Researcher: The target is an acetyltransferase from Bacillota: MEYKEGKNRIYAVNDEGTEVGEVTFVPTGEDMFIIDHTGVDDVARGQGIAQELVKRAVEKAKTEGKKIIPLCPFAKSEFSKKPEYQAVQADK

The starting nanobody, numbered sequentially along its chain, is: QVQLQESGGGLVQAGGSLRLSCAVSGITFSDVVMYWYRQAPGKQRELVAIIATDGIAFYADSAKGRFTISRDNTKNTVYLQMDNLKPEDTAVYYCNAKAELGEYWGQGTQVTVSS

Backbone model:
Amino acid sequence: MEYKEGKNRIYAVNDEGTEVGEVTFVPTGEDMFIIDHTGVDDVARGQGIAQELVKRAVEKAKTEGKKIIPLCPFAKSEFSKKPEYQAVQADK
Amino acid sequence: QVQLQESGGGLVQAGGSLRLSCAVSGITFSDVVMYWYRQAPGKQRELVAIIATDGIAFYADSAKGRFTISRDNTKNTVYLQMDNLKPEDTAVYYCNAKAELGEYWGQGTQVTVSS
Repeated sequence: MEYKEGKNRIYAVNDEGTEVGEVTFVPTGEDMFIIDHTGVDDVARGQGIAQELVKRAVEKAKTEGKKIIPLCPFAKSEFSKKPEYQAVQADK
Repeated sequence: QVQLQESGGGLVQAGGSLRLSCAVSGITFSDVVMYWYRQAPGKQRELVAIIATDGIAFYADSAKGRFTISRDNTKNTVYLQMDNLKPEDTAVYYCNAKAELGEYWGQGTQVTVSS
């Protein structure tokens, strides 16, 4: 599984070259972005792809000095479960 | 089959109001974030507002204080209330949703604001 960065998204590509997952962002202000959507192909579910996508979004925020608003349901759940992600969480 | 259908556009005088609706079918509406975009002639499509599954909303700067996005999960419908309309709000307004790896758009509804 390979993870690639596009414009306002990170996506996962399997060994066959097929995109099987993505996390998307909406920039807001100069120093924040919203995680607005996390999606994984049904046949690729259960492989930790969505978790890795959100992890990489958190790493992106740290590298860029930005905060995240976890708006989509999956991202909200991940931020609630993982206290280390809350360090980059913008909503209080 | 996912379908998004906007309605409620029209011609209105500056300072007036319109309420747009977008009926959604073919996906579990309560599980998806909903979006309004607009596109004026010769311009790129731009985000207007986002509403989360729990009703929390975010707005582009051009919409703040004048527009209100809302949703009714019992009717599978997202709304855009537009108040104090200006000629620069003239555009085709689109509702949008993302589900899994799909992105879905309505056909658009024209809003024309005359001075």

Modeller: Every structure and binding effect here is a computer prediction, not a measurement.

Researcher: In the first trial, does I56D make the nanobody a worse binder?

Modeller: No, it is predicted to bind about the same, so the starting design remains the baseline. In CDR2, I56 has no stable contact, whereas aspartate meets target L71 and forms salt bridges with K76 and K92. However, the pose shifts, and binder V33 and K98 lose contacts while I50 and F58 gain others. These changes may cancel out.

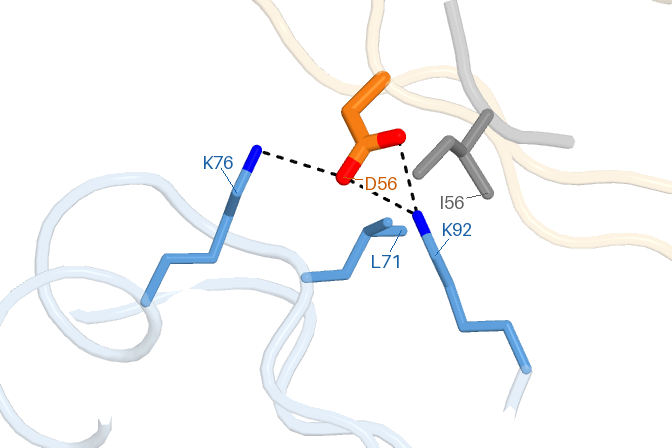
I56D with target L71, K76 and K92, showing the old side chain in gray, the new in orange and target residues in blue. These views use one predicted model apiece and draw its polar contacts as dashes; the discussion ignores those that don't recur across predictions.

Researcher: How would you categorise A99L, in CDR3?

Modeller: Affinity-enhancing, by prediction, and it joins the baseline. Alanine and leucine both only graze target H37, so the contacts don't explain the gain.

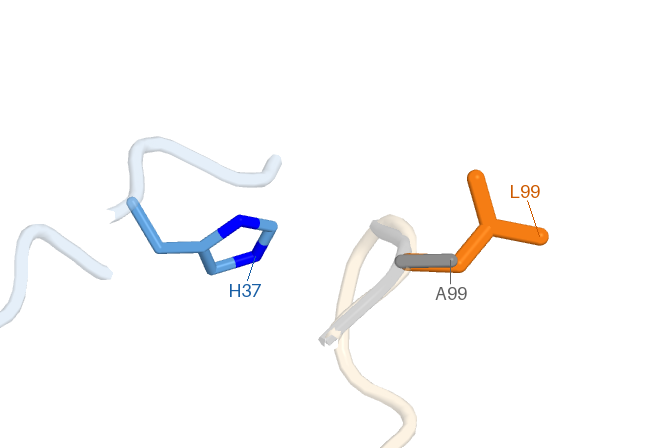
A99L beside target H37.

Researcher: Is binding better after F58V, in CDR2, or not?

Modeller: It's predicted to be worse, so F58 stays. The ring rests against target T28 and I34, but valine reaches only I34, and binder V33 also loses target L71. Valine probably covers this strand surface less well.

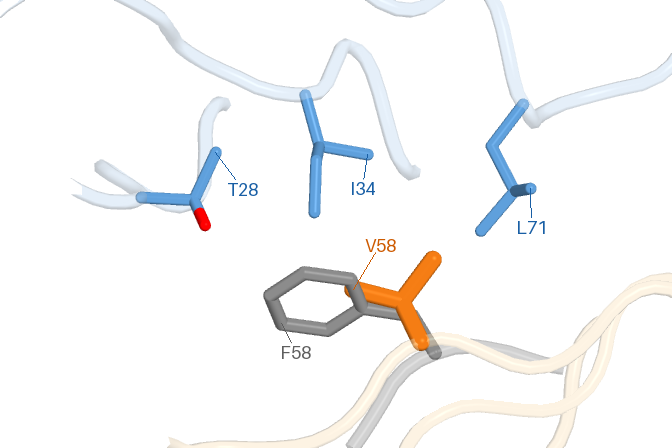
F58V with target T28, I34 and L71.

Researcher: What's the verdict on L101W: tighter, looser or the same?

Modeller: Much looser in the prediction, so it is dropped. This CDR3 leucine lies against target V20, G21, E22 and D41. Tryptophan spreads onto target E19, G39 and V40 and hydrogen-bonds to D41, but leaves E22, and binder K98 loses its hydrogen bond to target T24. The bulky ring may disturb the rest of the loop.

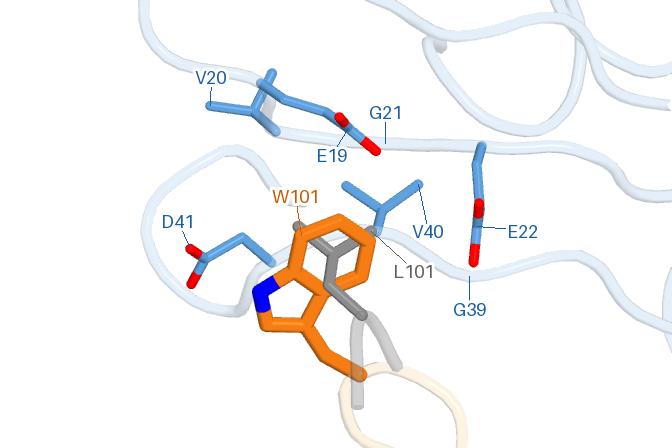
L101W with target E19 to E22 and G39 to D41.

Researcher: Following E100G, how does the binder compare with the baseline?

Modeller: It is predicted to bind better, and the mutation is kept. Glycine preserves this CDR3 position's backbone hydrogen bond to target H37 while removing a negative charge near target D42. Relief of that repulsion plausibly helps, although binder L101 loses touch with target E22.

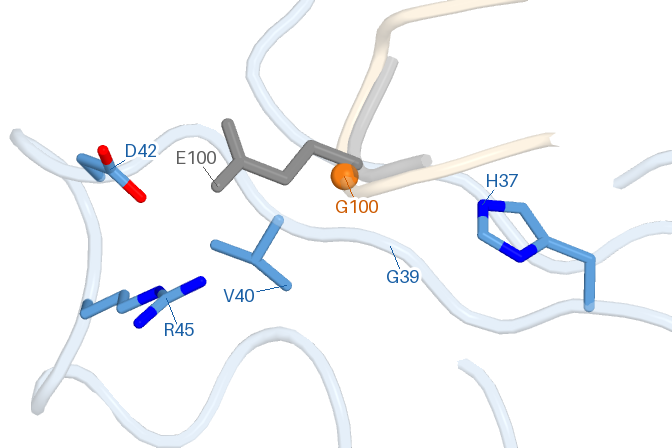
E100G with target H37, D42 and R45.

Researcher: Is V32Y+Y35I+I56D predicted to be the better binder?

Modeller: Yes, predicted better, and it becomes the baseline. In CDR1, position 32 has no lasting contact either way, while Y35I gives up a hydrogen bond to target D36 and just brushes V26. Binder D56 again meets target L71 and pairs with K76 and K92. The pose shifts: binder K98 settles against target V26 and D36, binder I50 moves from V26 to I34, and binder V33 and L47 lose contacts. This trial alone cannot assign the credit.

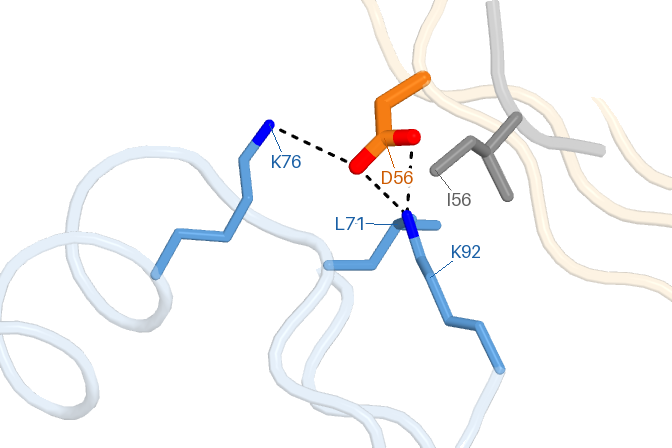
I56D with target L71, K76 and K92.

Researcher: Does F58S leave it a worse binder than that baseline?

Modeller: No, predicted binding is about the same, and F58 is retained. Serine gives up the ring's packing against target T28, I34 and I69 but touches K92. Binder D56 also packs against that lysine, and binder K64 hydrogen-bonds to its backbone, which may compensate.

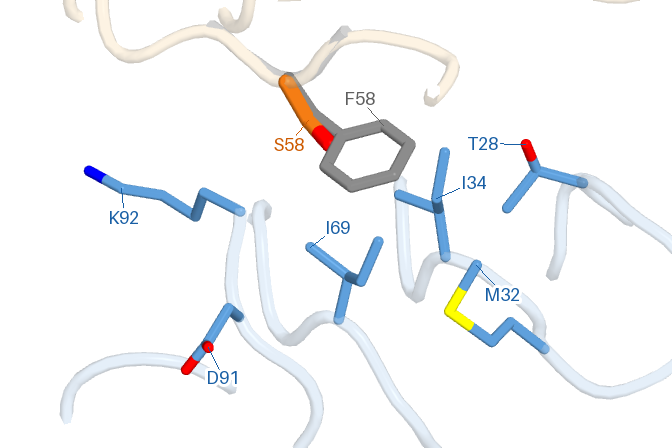
F58S with target T28, I34, I69 and K92.

Researcher: Is the reversion I35Y affinity-enhancing, reducing or neutral?

Modeller: Strongly affinity-reducing, as computed, so I35 stays. Tyrosine trades a light touch on target V26 for its old hydrogen bond to D36, and binder K98 stops packing against both. Despite added CDR2 contacts, tyrosine seems to cost more by hindering K98 than its own bond repays.

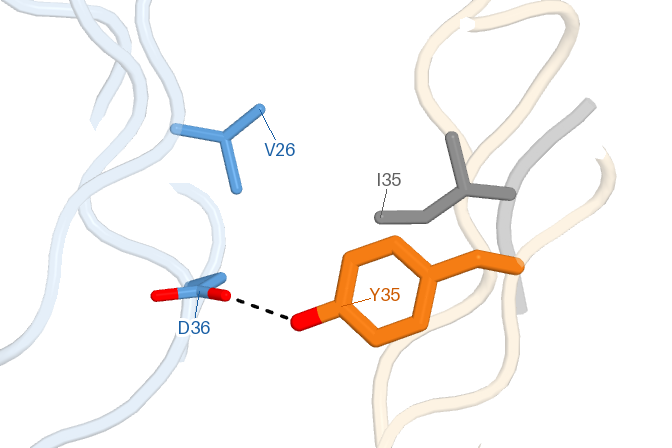
I35Y with target V26 and D36.

Researcher: Does D56Y+G100S+L101V improve binding, or not?

Modeller: No, the prediction is far worse, and the set is discarded. It removes the charge that pairs with target K76 and K92, adds a side chain at binder position 100 and shortens the leucine now lying against target R9. The variant cannot be placed reliably, so its contacts are unknown, and no single mutation can be blamed.

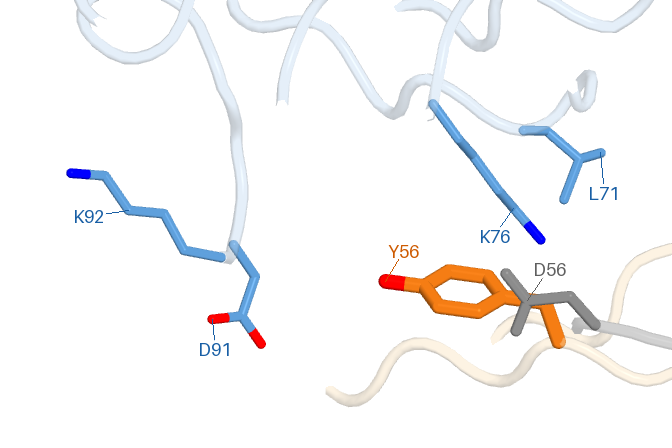
D56Y with target L71, K76, D91 and K92.

Researcher: Tighter, looser or the same for D31G+D56T+L99A?

Modeller: Looser, as modelled, so the baseline holds. Position 31 in CDR1 makes no stable contact before or after. Threonine keeps target L71 but replaces two salt bridges with a hydrogen bond to K76. Alanine loses the faint touch on target H37, and binder F58 loses target T28. The lost charge may matter, but an earlier gain, A99L, is undone too.

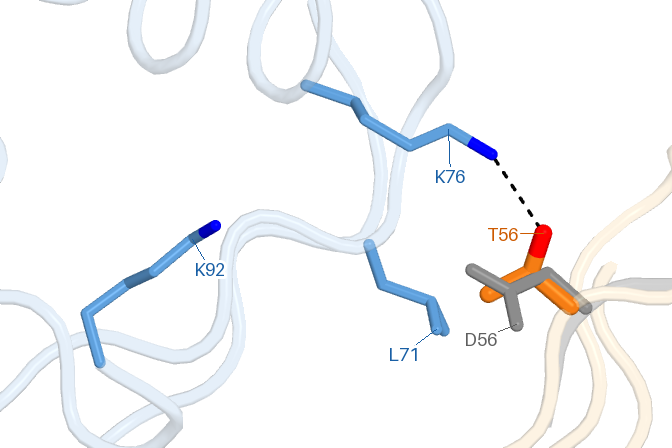
D56T with target L71, K76 and K92.

Researcher: How does F58Y compare with the baseline?

Modeller: It is expected to bind comparably and isn't adopted. Both rings sit against target T28, I34 and I69, and the added hydroxyl appears to contribute little.

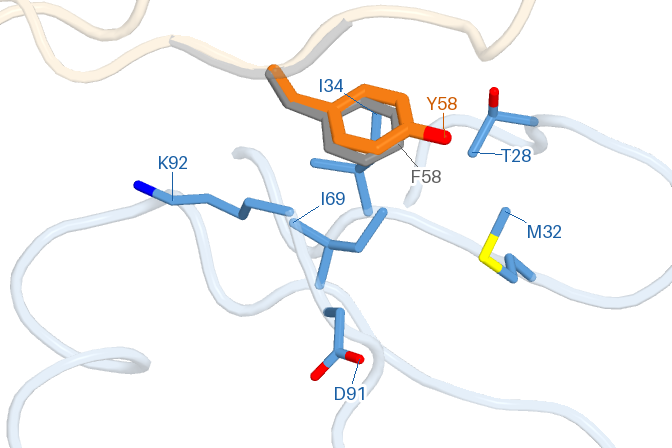
F58Y with target T28, I34 and I69.

Researcher: Is the I50M variant predicted to bind better?

Modeller: No, predicted comparable, so I50 remains. In CDR2, methionine keeps isoleucine's contacts with target I34 and L71 and also reaches V26. This hydrophobic patch seems to accept either side chain.

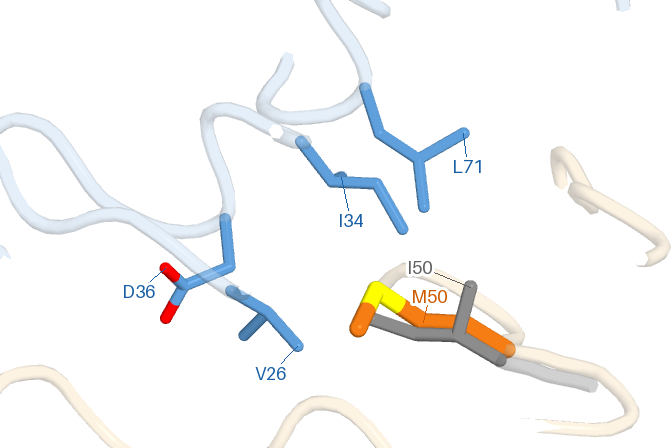
I50M with target V26, I34 and L71.

Researcher: Is the binder worse after A57G+F58K+G100L?

Modeller: Yes, far worse by prediction, and none is kept. In the baseline, A57 in CDR2 makes a backbone hydrogen bond to target K92, F58 covers target T28, I34 and I69, and G100 skims target E22, T24, D36 and H37. The variant has no dependable pose. A charge on the hydrophobic patch or bulk at position 100 could hurt, but these effects aren't separated.

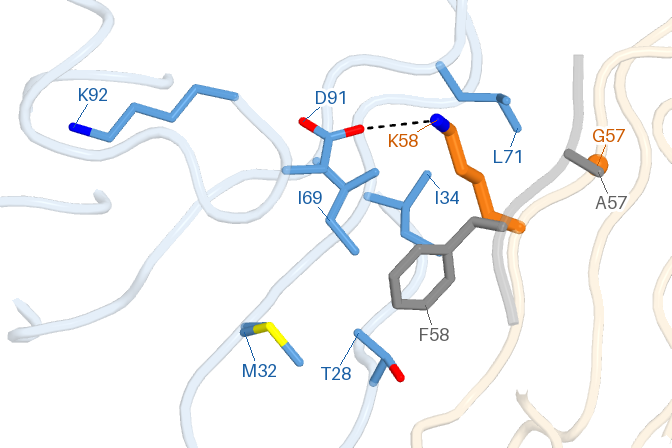
F58K and A57G with target T28, I34, I69, L71 and K92.

Researcher: Which category does the reversion G100E fall into?

Modeller: Sharply affinity-reducing in the prediction, so glycine stays. Its light contacts with target E22, T24, D36 and H37 give way to glancing ones with P73 and F74. Glutamate probably suits that acidic neighbourhood poorly, in both charge and size.

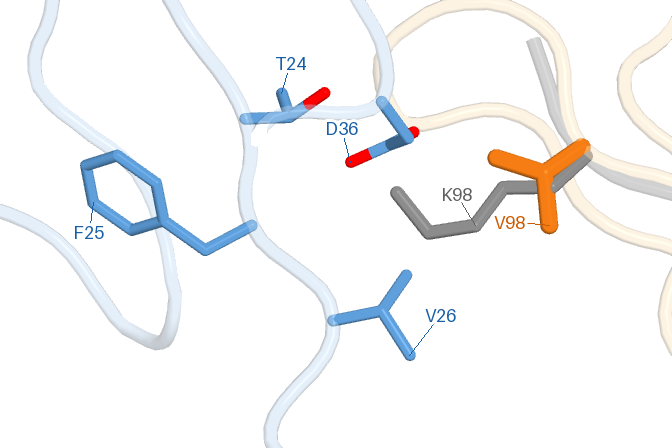
K98V with target T24, F25, V26 and D36.

Researcher: Before taking that reversion further, the trial that precedes it is A52Y+D56I+K98V. Is binding better there, or not?

Modeller: It's predicted to be far worse, and the set is dropped. Tyrosine adds bulk where binder A52 meets target L71, while the other mutations remove the salt bridges to target K76, K92 and D36. No trustworthy pose emerges, so their separate effects are unknown.

Researcher: Then G100E is compared with the same baseline. Is it any better?

Modeller: No, it too is far worse in predicted binding, in keeping with the earlier gain from E100G.

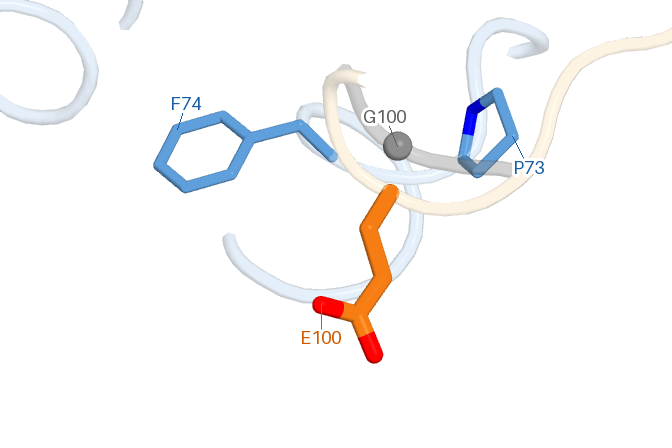
G100E with target P73 and F74, the old binder laid onto the new pose.

Researcher: What's the verdict on A57S?

Modeller: About the same predicted binding, so alanine stays. The hydrogen bond to target K92 persists, as one would expect of a bond made through the backbone.

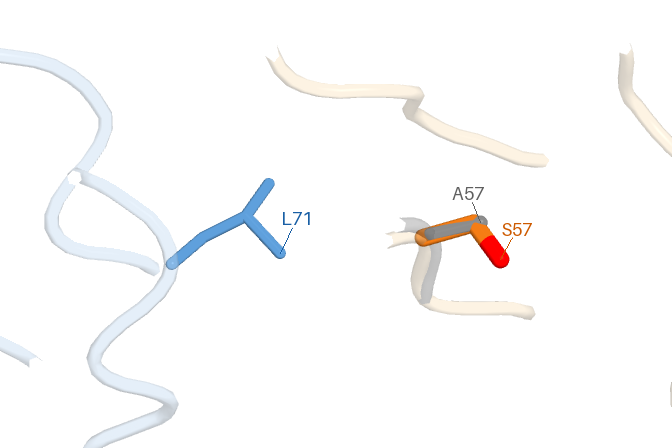
A57S beside target L71.

Researcher: With A57G alone, how does the binder compare?

Modeller: It binds comparably in the model, and the baseline is unchanged. The backbone bond to target K92 survives again. That suggests the earlier loss with A57G+F58K+G100L owes more to the other two mutations, or to the combination.

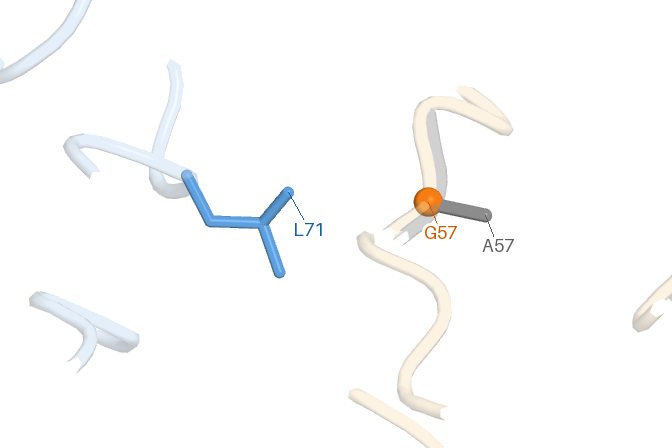
A57G beside target L71.

Researcher: Is I50V+F58V+G100R predicted to be the better binder?

Modeller: No, predicted far worse, so it is set aside. Binder V50 still reaches target I34 and L71, while V58 keeps target I34 and I69 but loses T28. Arginine lies against target H37 and forms a salt bridge with E22, yet that doesn't rescue the set. Thinner hydrophobic packing and the loss of glycine are both plausible causes.

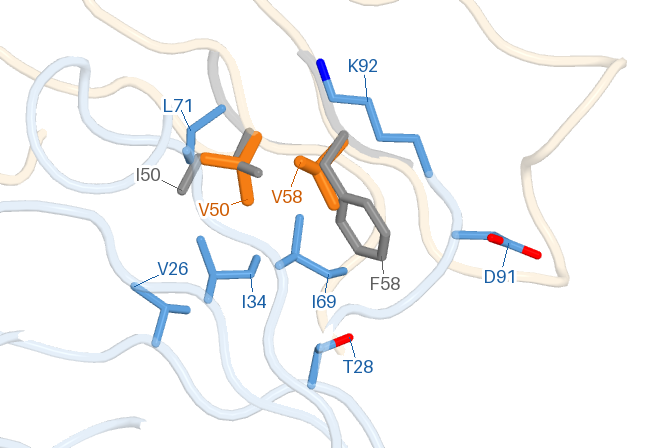
F58V and I50V with target T28, I34, I69 and L71.

Researcher: Does K98I make it a worse binder?

Modeller: Yes, predicted binding is much worse, and lysine stays. Isoleucine still touches target V26 and D36 but cannot form the salt bridge to D36. The pose shifts, and although some new contacts appear, binder A52 and D56 lose target L71 and binder F58 loses target T28. The charge pair likely anchors the arrangement.

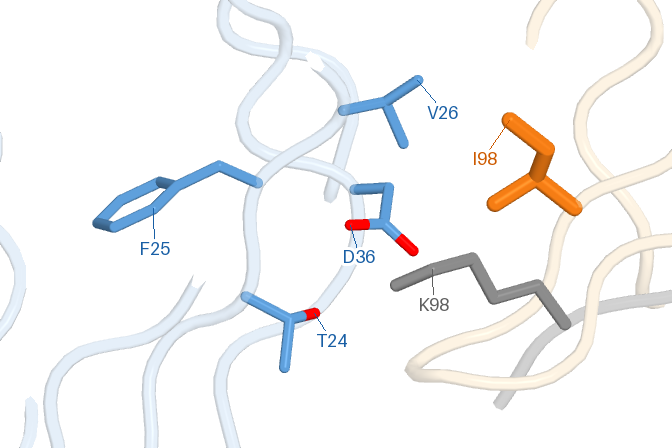
K98I with target T24, F25, V26 and D36.

Researcher: Which design comes out best overall?

Modeller: The one carrying V32Y+Y35I+I56D+A99L+E100G. It is predicted to bind far better than the start, with a confidently modelled interface. Its sequence is: QVQLQESGGGLVQAGGSLRLSCAVSGITFSDYVMIWYRQAPGKQRELVAIIATDGDAFYADSAKGRFTISRDNTKNTVYLQMDNLKPEDTAVYYCNAKLGLGEYWGQGTQVTVSS

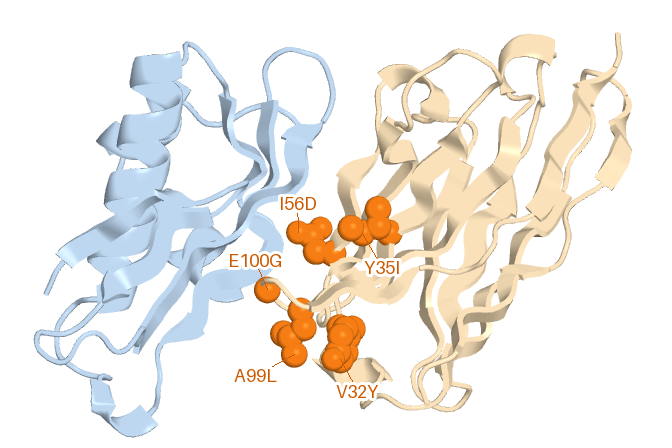
The final complex, with the target pale blue, the binder pale orange and side chains that differ from the start as orange spheres.

Researcher: So what does this target want from a binder?

Modeller: The predictions favor hydrophobic packing flanked by matched charges. Binder I50, A52 and F58 cover target T28, I34, I69 and L71. Methionine serves about as well at 50, and tyrosine at 58. Valine at 58 fares worse, though serine is tolerated in a later baseline, where new contacts with target K92 appear. Binder position 57 bonds through its backbone and accepts alanine, serine or glycine.

For charge, they favor binder K98 against target D36, and aspartates at 54 and 56 against target K76, with D56 also reaching K92. D54 is never varied, and I56D alone is neutral in the starting design.

They also favor isoleucine at binder position 35, glycine at 100, and leucine at 99 and 101. They argue against tyrosine at 35, an uncharged residue at 98, glutamate at 100 and tryptophan at 101. An extra hydrogen bond or a wider footprint seems a poor trade when it costs binder K98 its contacts.